User: An exposed phenylalanine juts from a helix of my target, a DUF192 domain-containing protein from Chloroflexota, and a 67-residue minibinder is modelled against it.

Target: MPSLQIQNLTQPLAQPLNAKYCDTFLCQFRGLMFRRDLATDEGLLLVQKRENRTESAIHMLFMLIDLTVVWIDASYHIVDVKLAQRWHLAYAPQSPAKYVLELPVDRFSEFKIGDQLQFNETNLD

Starting binder: DPQLDLERMILENLIPKIEGLLEEYDAAGGEDSKLESEDGVSKEQLEEMYKITKALLAEVEDKIAAQ

Backbone model:
Amino acid sequence: MPSLQIQNLTQPLAQPLNAKYCDTFLCQFRGLMFRRDLATDEGLLLVQKRENRTESAIHMLFMLIDLTVVWIDASYHIVDVKLAQRWHLAYAPQSPAKYVLELPVDRFSEFKIGDQLQFNETNLD
Amino acid sequence: DPQLDLERMILENLIPKIEGLLEEYDAAGGEDSKLESEDGVSKEQLEEMYKITKALLAEVEDKIAAQ
């Protein structure tokens, strides 16, 4: 899966953030299932076909860890941020989103509603 | 209950997609486990996930009906 570097243009991130690009059903269904941990700089970016509230909802099926979940609109602004608990089946954003970013729980404080993000392709070889 | 409605919607959308994946495994796996997955989901794992997903949907539907 290709990766993107995520930057927060509104407030600097405490550490780098690299998210795997995830735009297929199988990738989004599997997500981070069965993962026992995430690296601090690791994330998963769910990319939807369109900006929509219910289509950007997530499931927590078969999750072993909790997540920070960030919902982002088509203009790269954060519209919602939640701590997702592994025993709570589903979460939806308060406003329509096109991207959903799944992160370690300790990154929660680095993202606030209204922040503008930037997604950069990584050309690392 | 909006949370139960959301849970039902998600589970209802997942079930036919899981069924489609199982059919792909069946078409390919008649010769025993030629299935490869870059993401590491075996047919046996997918069958178990399907059973659990159906059970969760039934539980959510029971909770909705009890309203």
């Amino acid at each position: 899966m290709p990766s993107l570097q995520i930057q927060n243009l509104t407030q600097p991130l405490a550490q780098p953030l690299n998210a795997k690009y995830c735009d297929t059903f199988l990738c989004q269904f599997r997500g981070l299932m069965f993962r026992r941990d995430l690296a601090t700089d690791e994330g998963l970016l769910l990319v939807q076909k369109r900006e929509n509230r219910t289509e950007s909802a997530i499931h927590m099926l078969f999750m072993l860890i909790d997540l920070t979940v960030v919902w982002i609109d088509a203009s790269y602004h954060i519209v919602d941020v939640k701590l997702a608990q592994r025993w709570h089946l589903a979460y939806a954003p308060q406003s329509p989103a096109k991207y959903v970013l799944e992160l370690p729980v300790d990154r929660f404080s680095e993202f606030k509603i209204g922040d503008q993000l930037q997604f950069n392709e990584t050309n690392l070889d | 209950d909006p949370q139960l409605d959301l849970e039902r919607m998600i589970l209802e959308n997942l079930i036919p997609k899981i069924e489609g994946l199982l059919e792909e495994y069946d078409a390919a796996g008649g010769e025993d486990s030629k299935l490869e997955s870059e993401d590491g989901v075996s047919k046996e794992q997918l069958e178990e996930m399907y059973k659990i997903t159906k059970a969760l949907l039934a539980e959510v539907e029971d909770k909705i009906a009890a309203q």

How do they meet?

Model: Every structure and effect here is computed, with no binding measurements behind it. That phenylalanine is target Phe29, and it meets Leu14 and Ile18 from binder helix 1 and Met49 from helix 3. Helix 1 also runs along the target loop from Leu89 to Ala92, while helix 2 and the following loop reach target Arg30.

User: Does binding go down after E7Q/A58V?

Model: Yes, it is predicted to drop. Binder Glu7, in helix 1, originally rests on target Leu89, while Ala58 in helix 3 has no stable contact. The variant cannot be placed reliably, and neither substitution can be blamed alone.

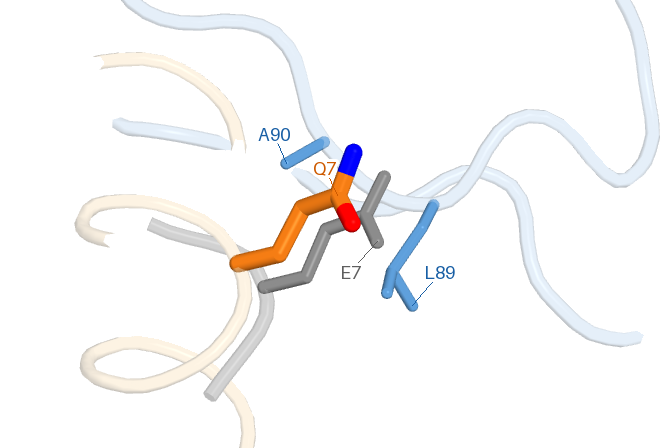
E7Q near target Leu89 and Ala90, with the old side chain gray, the new one orange and target residues blue. The close-ups each come from a single predicted structure, whose polar contacts are dashed; the text follows the consensus of the predictions, so the two can differ.

User: Rate K17L/M49R: helps, hurts, or neutral?

Model: It hurts in the prediction, leaving no dependable pose. Binder Lys17 starts against target Phe25, and Met49 among target Phe29, Met33 and Phe62. A charged arginine plausibly suits that greasy patch poorly, though K17L may contribute.

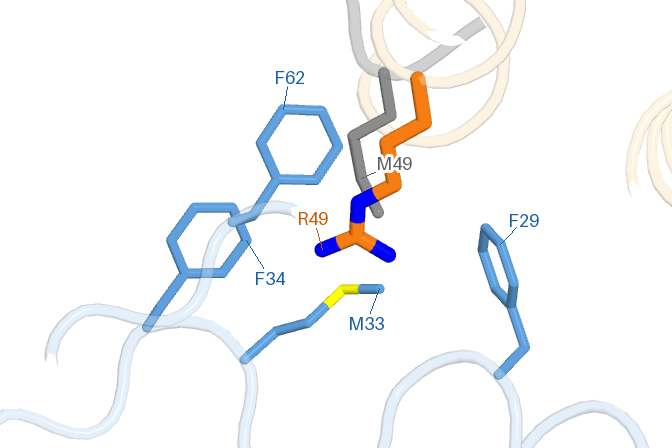
M49R beside target Phe29, Met33, Phe34 and Phe62.

User: Is L6H/E7Q favourable?

Model: No, it is modelled as unfavourable, and its placement is uncertain. Binder Leu6 starts on target Ala90, Tyr91 and Ala92. Polar histidine may cover that loop less well, but Glu7 changes too.

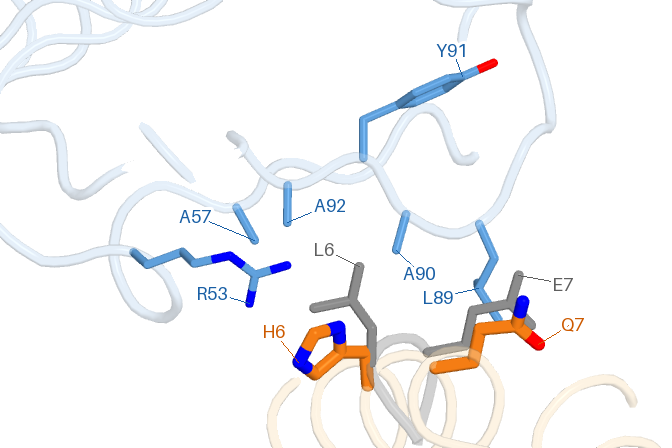
L6H/E7Q near target Leu89, Ala90, Tyr91 and Ala92.

User: Does L6I/M49F weaken binding?

Model: Yes, predicted binding weakens. Both binder positions stay hydrophobic, so shape may matter: isoleucine branches nearer the backbone, and phenylalanine is stiffer than methionine. Without a reliable pose, that remains an inference.

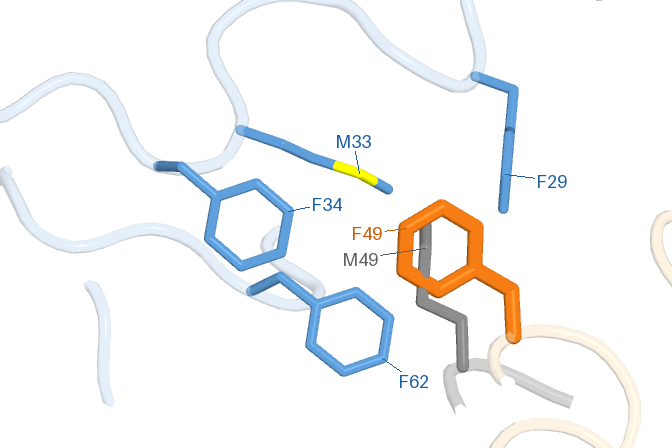
M49F beside target Phe29, Met33, Phe34 and Phe62.

User: How does E7M rate?

Model: It hurts computed binding. Methionine might seem a natural partner for target Leu89, yet the variant has no clear docking position. The original contact does not explain why glutamate does better.

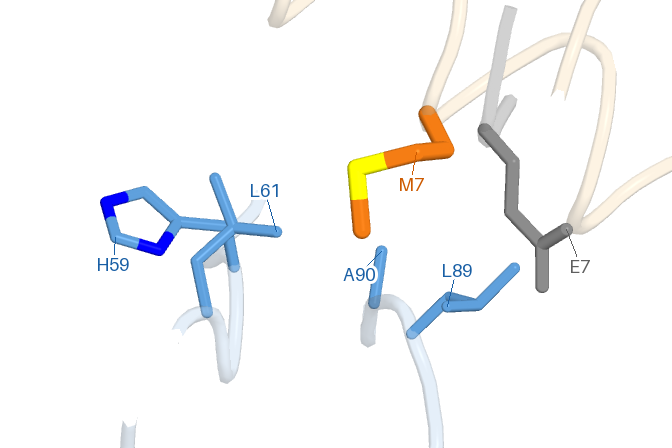
E7M near target His59, Leu61, Leu89 and Ala90.

User: Is E38N a favourable change?

Model: It is predicted to be neutral. In binder helix 2, Glu38 has no lasting contact, whereas Asn38 reaches target Leu26. An added contact need not bring a gain, and the starting design remains the running best.

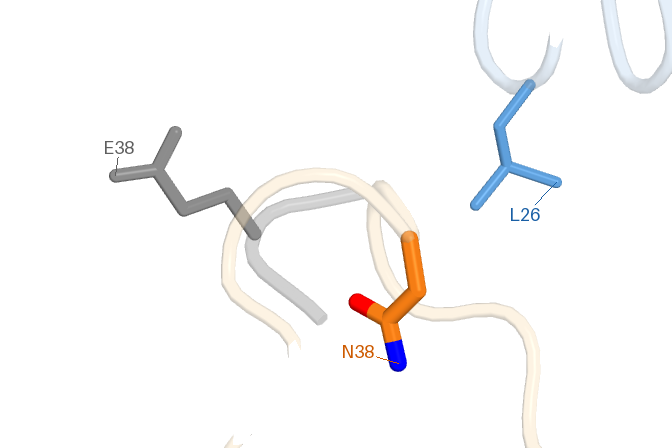
E38N near target Leu26, with the old binder laid onto the new pose.

User: Does binding fall with I10S/L56K?

Model: Yes, it is expected to fall, and the pose becomes doubtful. Binder Ile10 originally grazes target Ala57, Ile58, His59 and Ala90, and binder Leu56 brushes target Leu61. Even light hydrophobic cover may matter, though the two polar replacements cannot be judged separately.

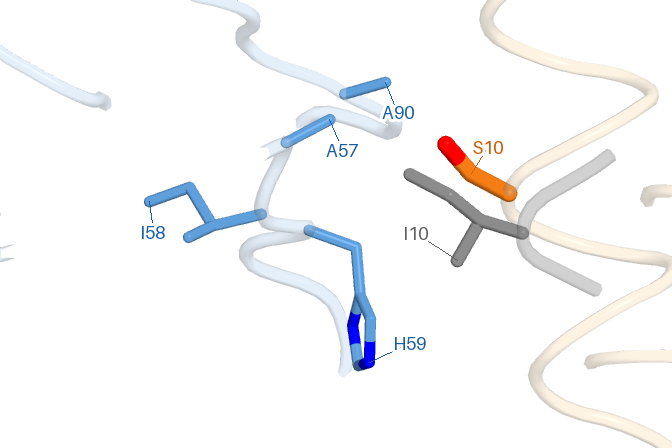
I10S beside target Ala57, Ile58, His59 and Ala90.

User: Does I18V/G40N help, hurt, or neither?

Model: Neither, as modelled. Binder Val18 still meets target Phe29, and Asn40, like the loop glycine, only skims target Arg30. Binder Gln3 and Leu11 pick up target His88 and Leu61 respectively, without evident benefit, so neither substitution is kept.

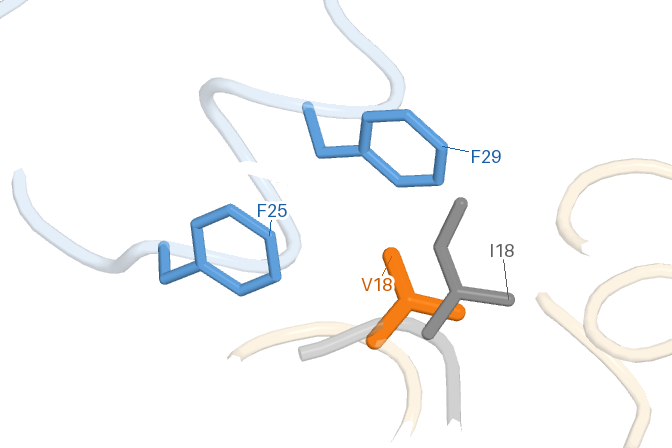
I18V beside target Phe25 and Phe29.

User: Would D39Y/V41L be favourable?

Model: Yes, the predicted gain is large, and this becomes the running best. Binder Tyr39 keeps the backbone hydrogen bond that aspartate makes to target Arg30, and adds packing against target Leu26, Cys27 and Arg30. In the binder loop, position 41 shifts from target Arg30 to Phe29 and Phe34. The larger side chains probably bury more hydrophobic surface, though neither earns the credit alone.

Binder helix 1 adjusts too: Ile10 settles onto target Ala57 and His59, Leu14 trades target Phe25 for His59, and Leu6 leaves target Tyr91.

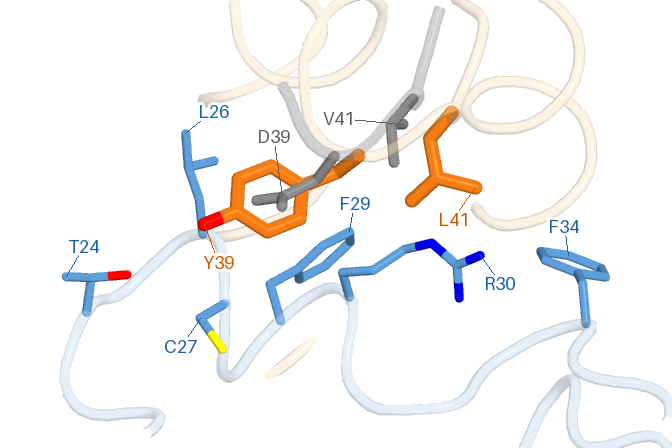
D39Y/V41L beside target Leu26, Cys27, Phe29, Arg30 and Phe34.

User: From there, does L41I lower binding?

Model: No, predicted binding rises instead, and Ile41 is carried forward. It keeps target Phe34 and exchanges Phe29 for Arg30, while binder Leu35 now reaches target Phe29. Leucine and isoleucine are the same size, so branching probably improves the fit.

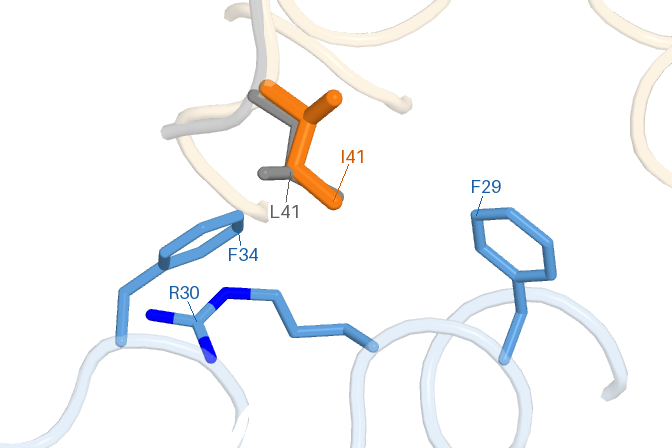
L41I beside target Phe29, Arg30 and Phe34.

User: What is the rating for L35F/V60G?

Model: It hurts badly in the prediction. Binder Phe35 meets target Leu26 and Phe29 as leucine does, while Gly60 loses valine's faint touch on target Leu89. Binder Ile10 also loses target Ala57, and binder Lys34 loses target Leu26. Glycine may loosen helix 3, or the bulky ring may displace its neighbours.

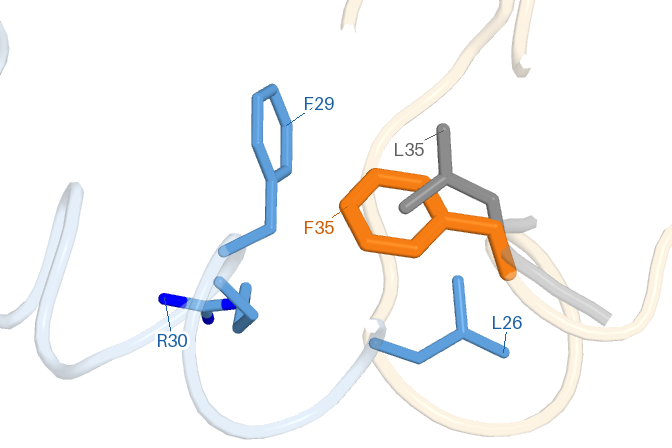
L35F beside target Leu26, Phe29 and Arg30.

User: Is E38N favourable on the current running best?

Model: No, here it is computed to be unfavourable. Neither side chain holds a target contact, so the interface offers no explanation. A substitution that is neutral in one background can cost something in another.

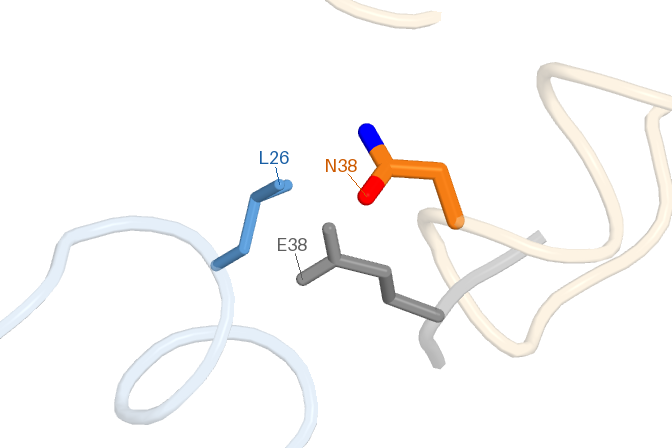
E38N near target Leu26.

User: Does K34M reduce binding?

Model: No, predicted binding stays level, and lysine is retained. Either residue in binder helix 2 lies against target Leu26, suggesting that lysine's carbon chain already supplies what methionine offers.

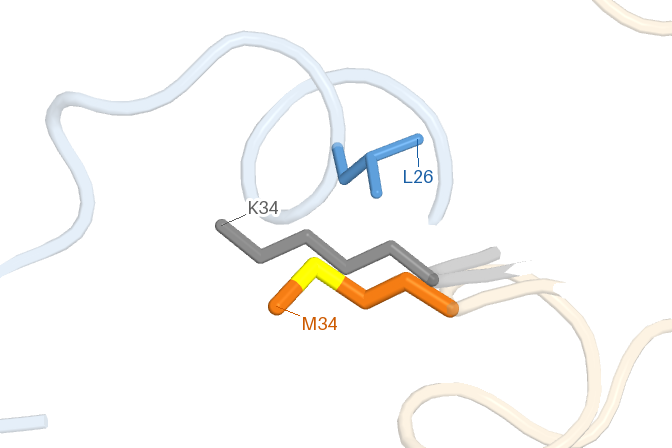
K34M beside target Leu26.

User: Rate I10V/P16A: helps, hurts, or neutral?

Model: It helps modelled binding, and both substitutions join the running best. Binder Val10 keeps target His59 and Ala90 but gives up Ala57. Binder position 16 has no steady contact either way. Replacing proline may regularise helix 1, since alanine restores a backbone hydrogen-bond donor, but no variant isolates that effect.

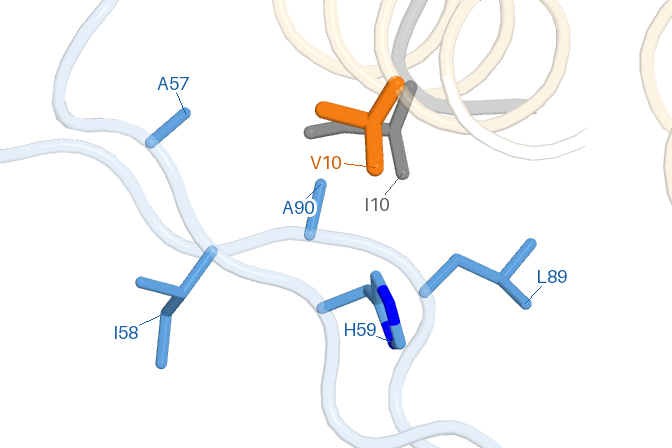
I10V beside target Ala57, His59 and Ala90.

User: Is binding lower after L14V/L35V?

Model: Yes, it is predicted to be lower. Binder Val14 keeps target His59 but loses Phe29, and binder Val35 loses Phe29 and only grazes target Leu26. Although binder Leu11 gains target Leu89, the valines seem too short to cover the phenylalanine.

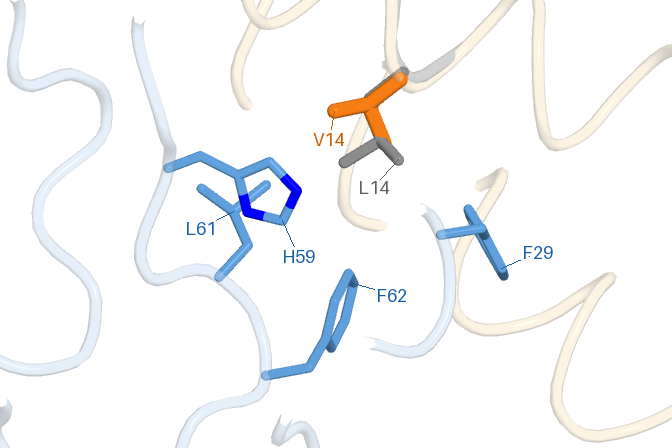
L14V near target Phe29, His59, Leu61 and Phe62.

User: Does K34P/Y39F count as favourable?

Model: It is neutral in the prediction, so the running best stands. Binder Pro34 largely withdraws from target Leu26. Binder Phe39 keeps tyrosine's packing on target Leu26, Cys27 and Arg30, plus the backbone hydrogen bond, which suggests the hydroxyl is dispensable.

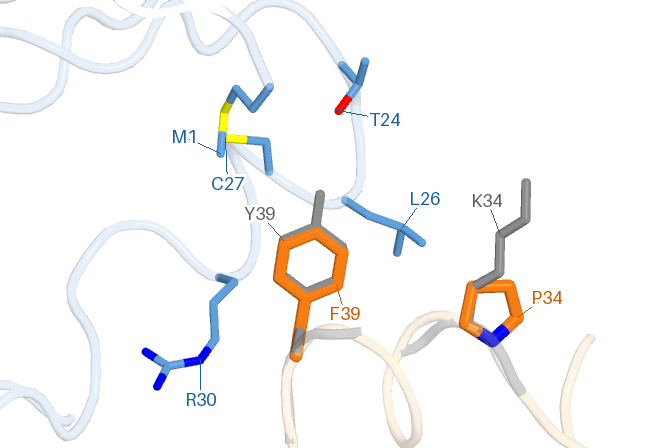
K34P/Y39F near target Thr24, Leu26, Cys27 and Arg30.

User: Which design is best overall?

Model: The one carrying I10V/P16A/D39Y/V41I. It is predicted to bind far better than the start, with a confidently modelled interface.

Final binder: DPQLDLERMVLENLIAKIEGLLEEYDAAGGEDSKLESEYGISKEQLEEMYKITKALLAEVEDKIAAQ

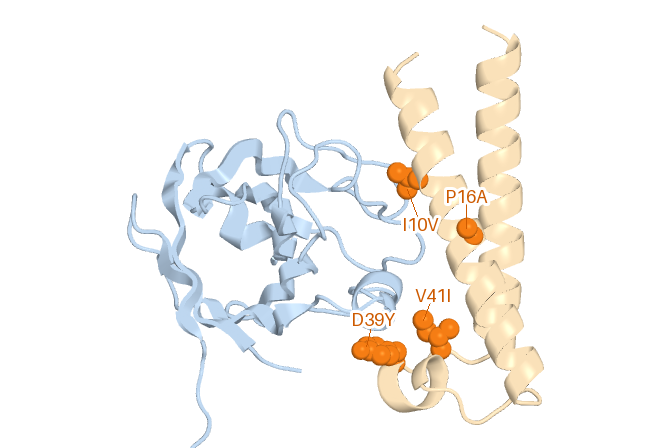
The final complex, with the target pale blue, the binder pale orange and side chains that differ from the start as orange spheres.

User: What does this target want from a binder?

Model: The predictions favour hydrophobic cover around target Phe29, supplied by binder Leu14, Lys17, Ile18, Leu21, Leu35, Leu46 and Met49. Beside it, they favour an aromatic ring at binder position 39, over target Leu26, Cys27 and Arg30, and isoleucine at 41, against target Arg30 and Phe34.

Along the target's loops, the favoured design uses a proline-free position 16 in helix 1, with Leu6 and Val10 on target Ala90, Gln3 hydrogen-bonding to that residue's backbone, and Glu7 on target Leu89. From helix 3, Ile52 covers target Phe62 and Trp87, and Leu56 covers target Leu61 and Leu89.

In the binder, the predictions argue against methionine at 7 and, in the improved background, asparagine at 38. With less certainty, because these substitutions come in pairs, they also disfavour polar residues at 6, 10 and 56, arginine or phenylalanine at 49, valine at 14 and 35, and phenylalanine at 35 alongside glycine at 60.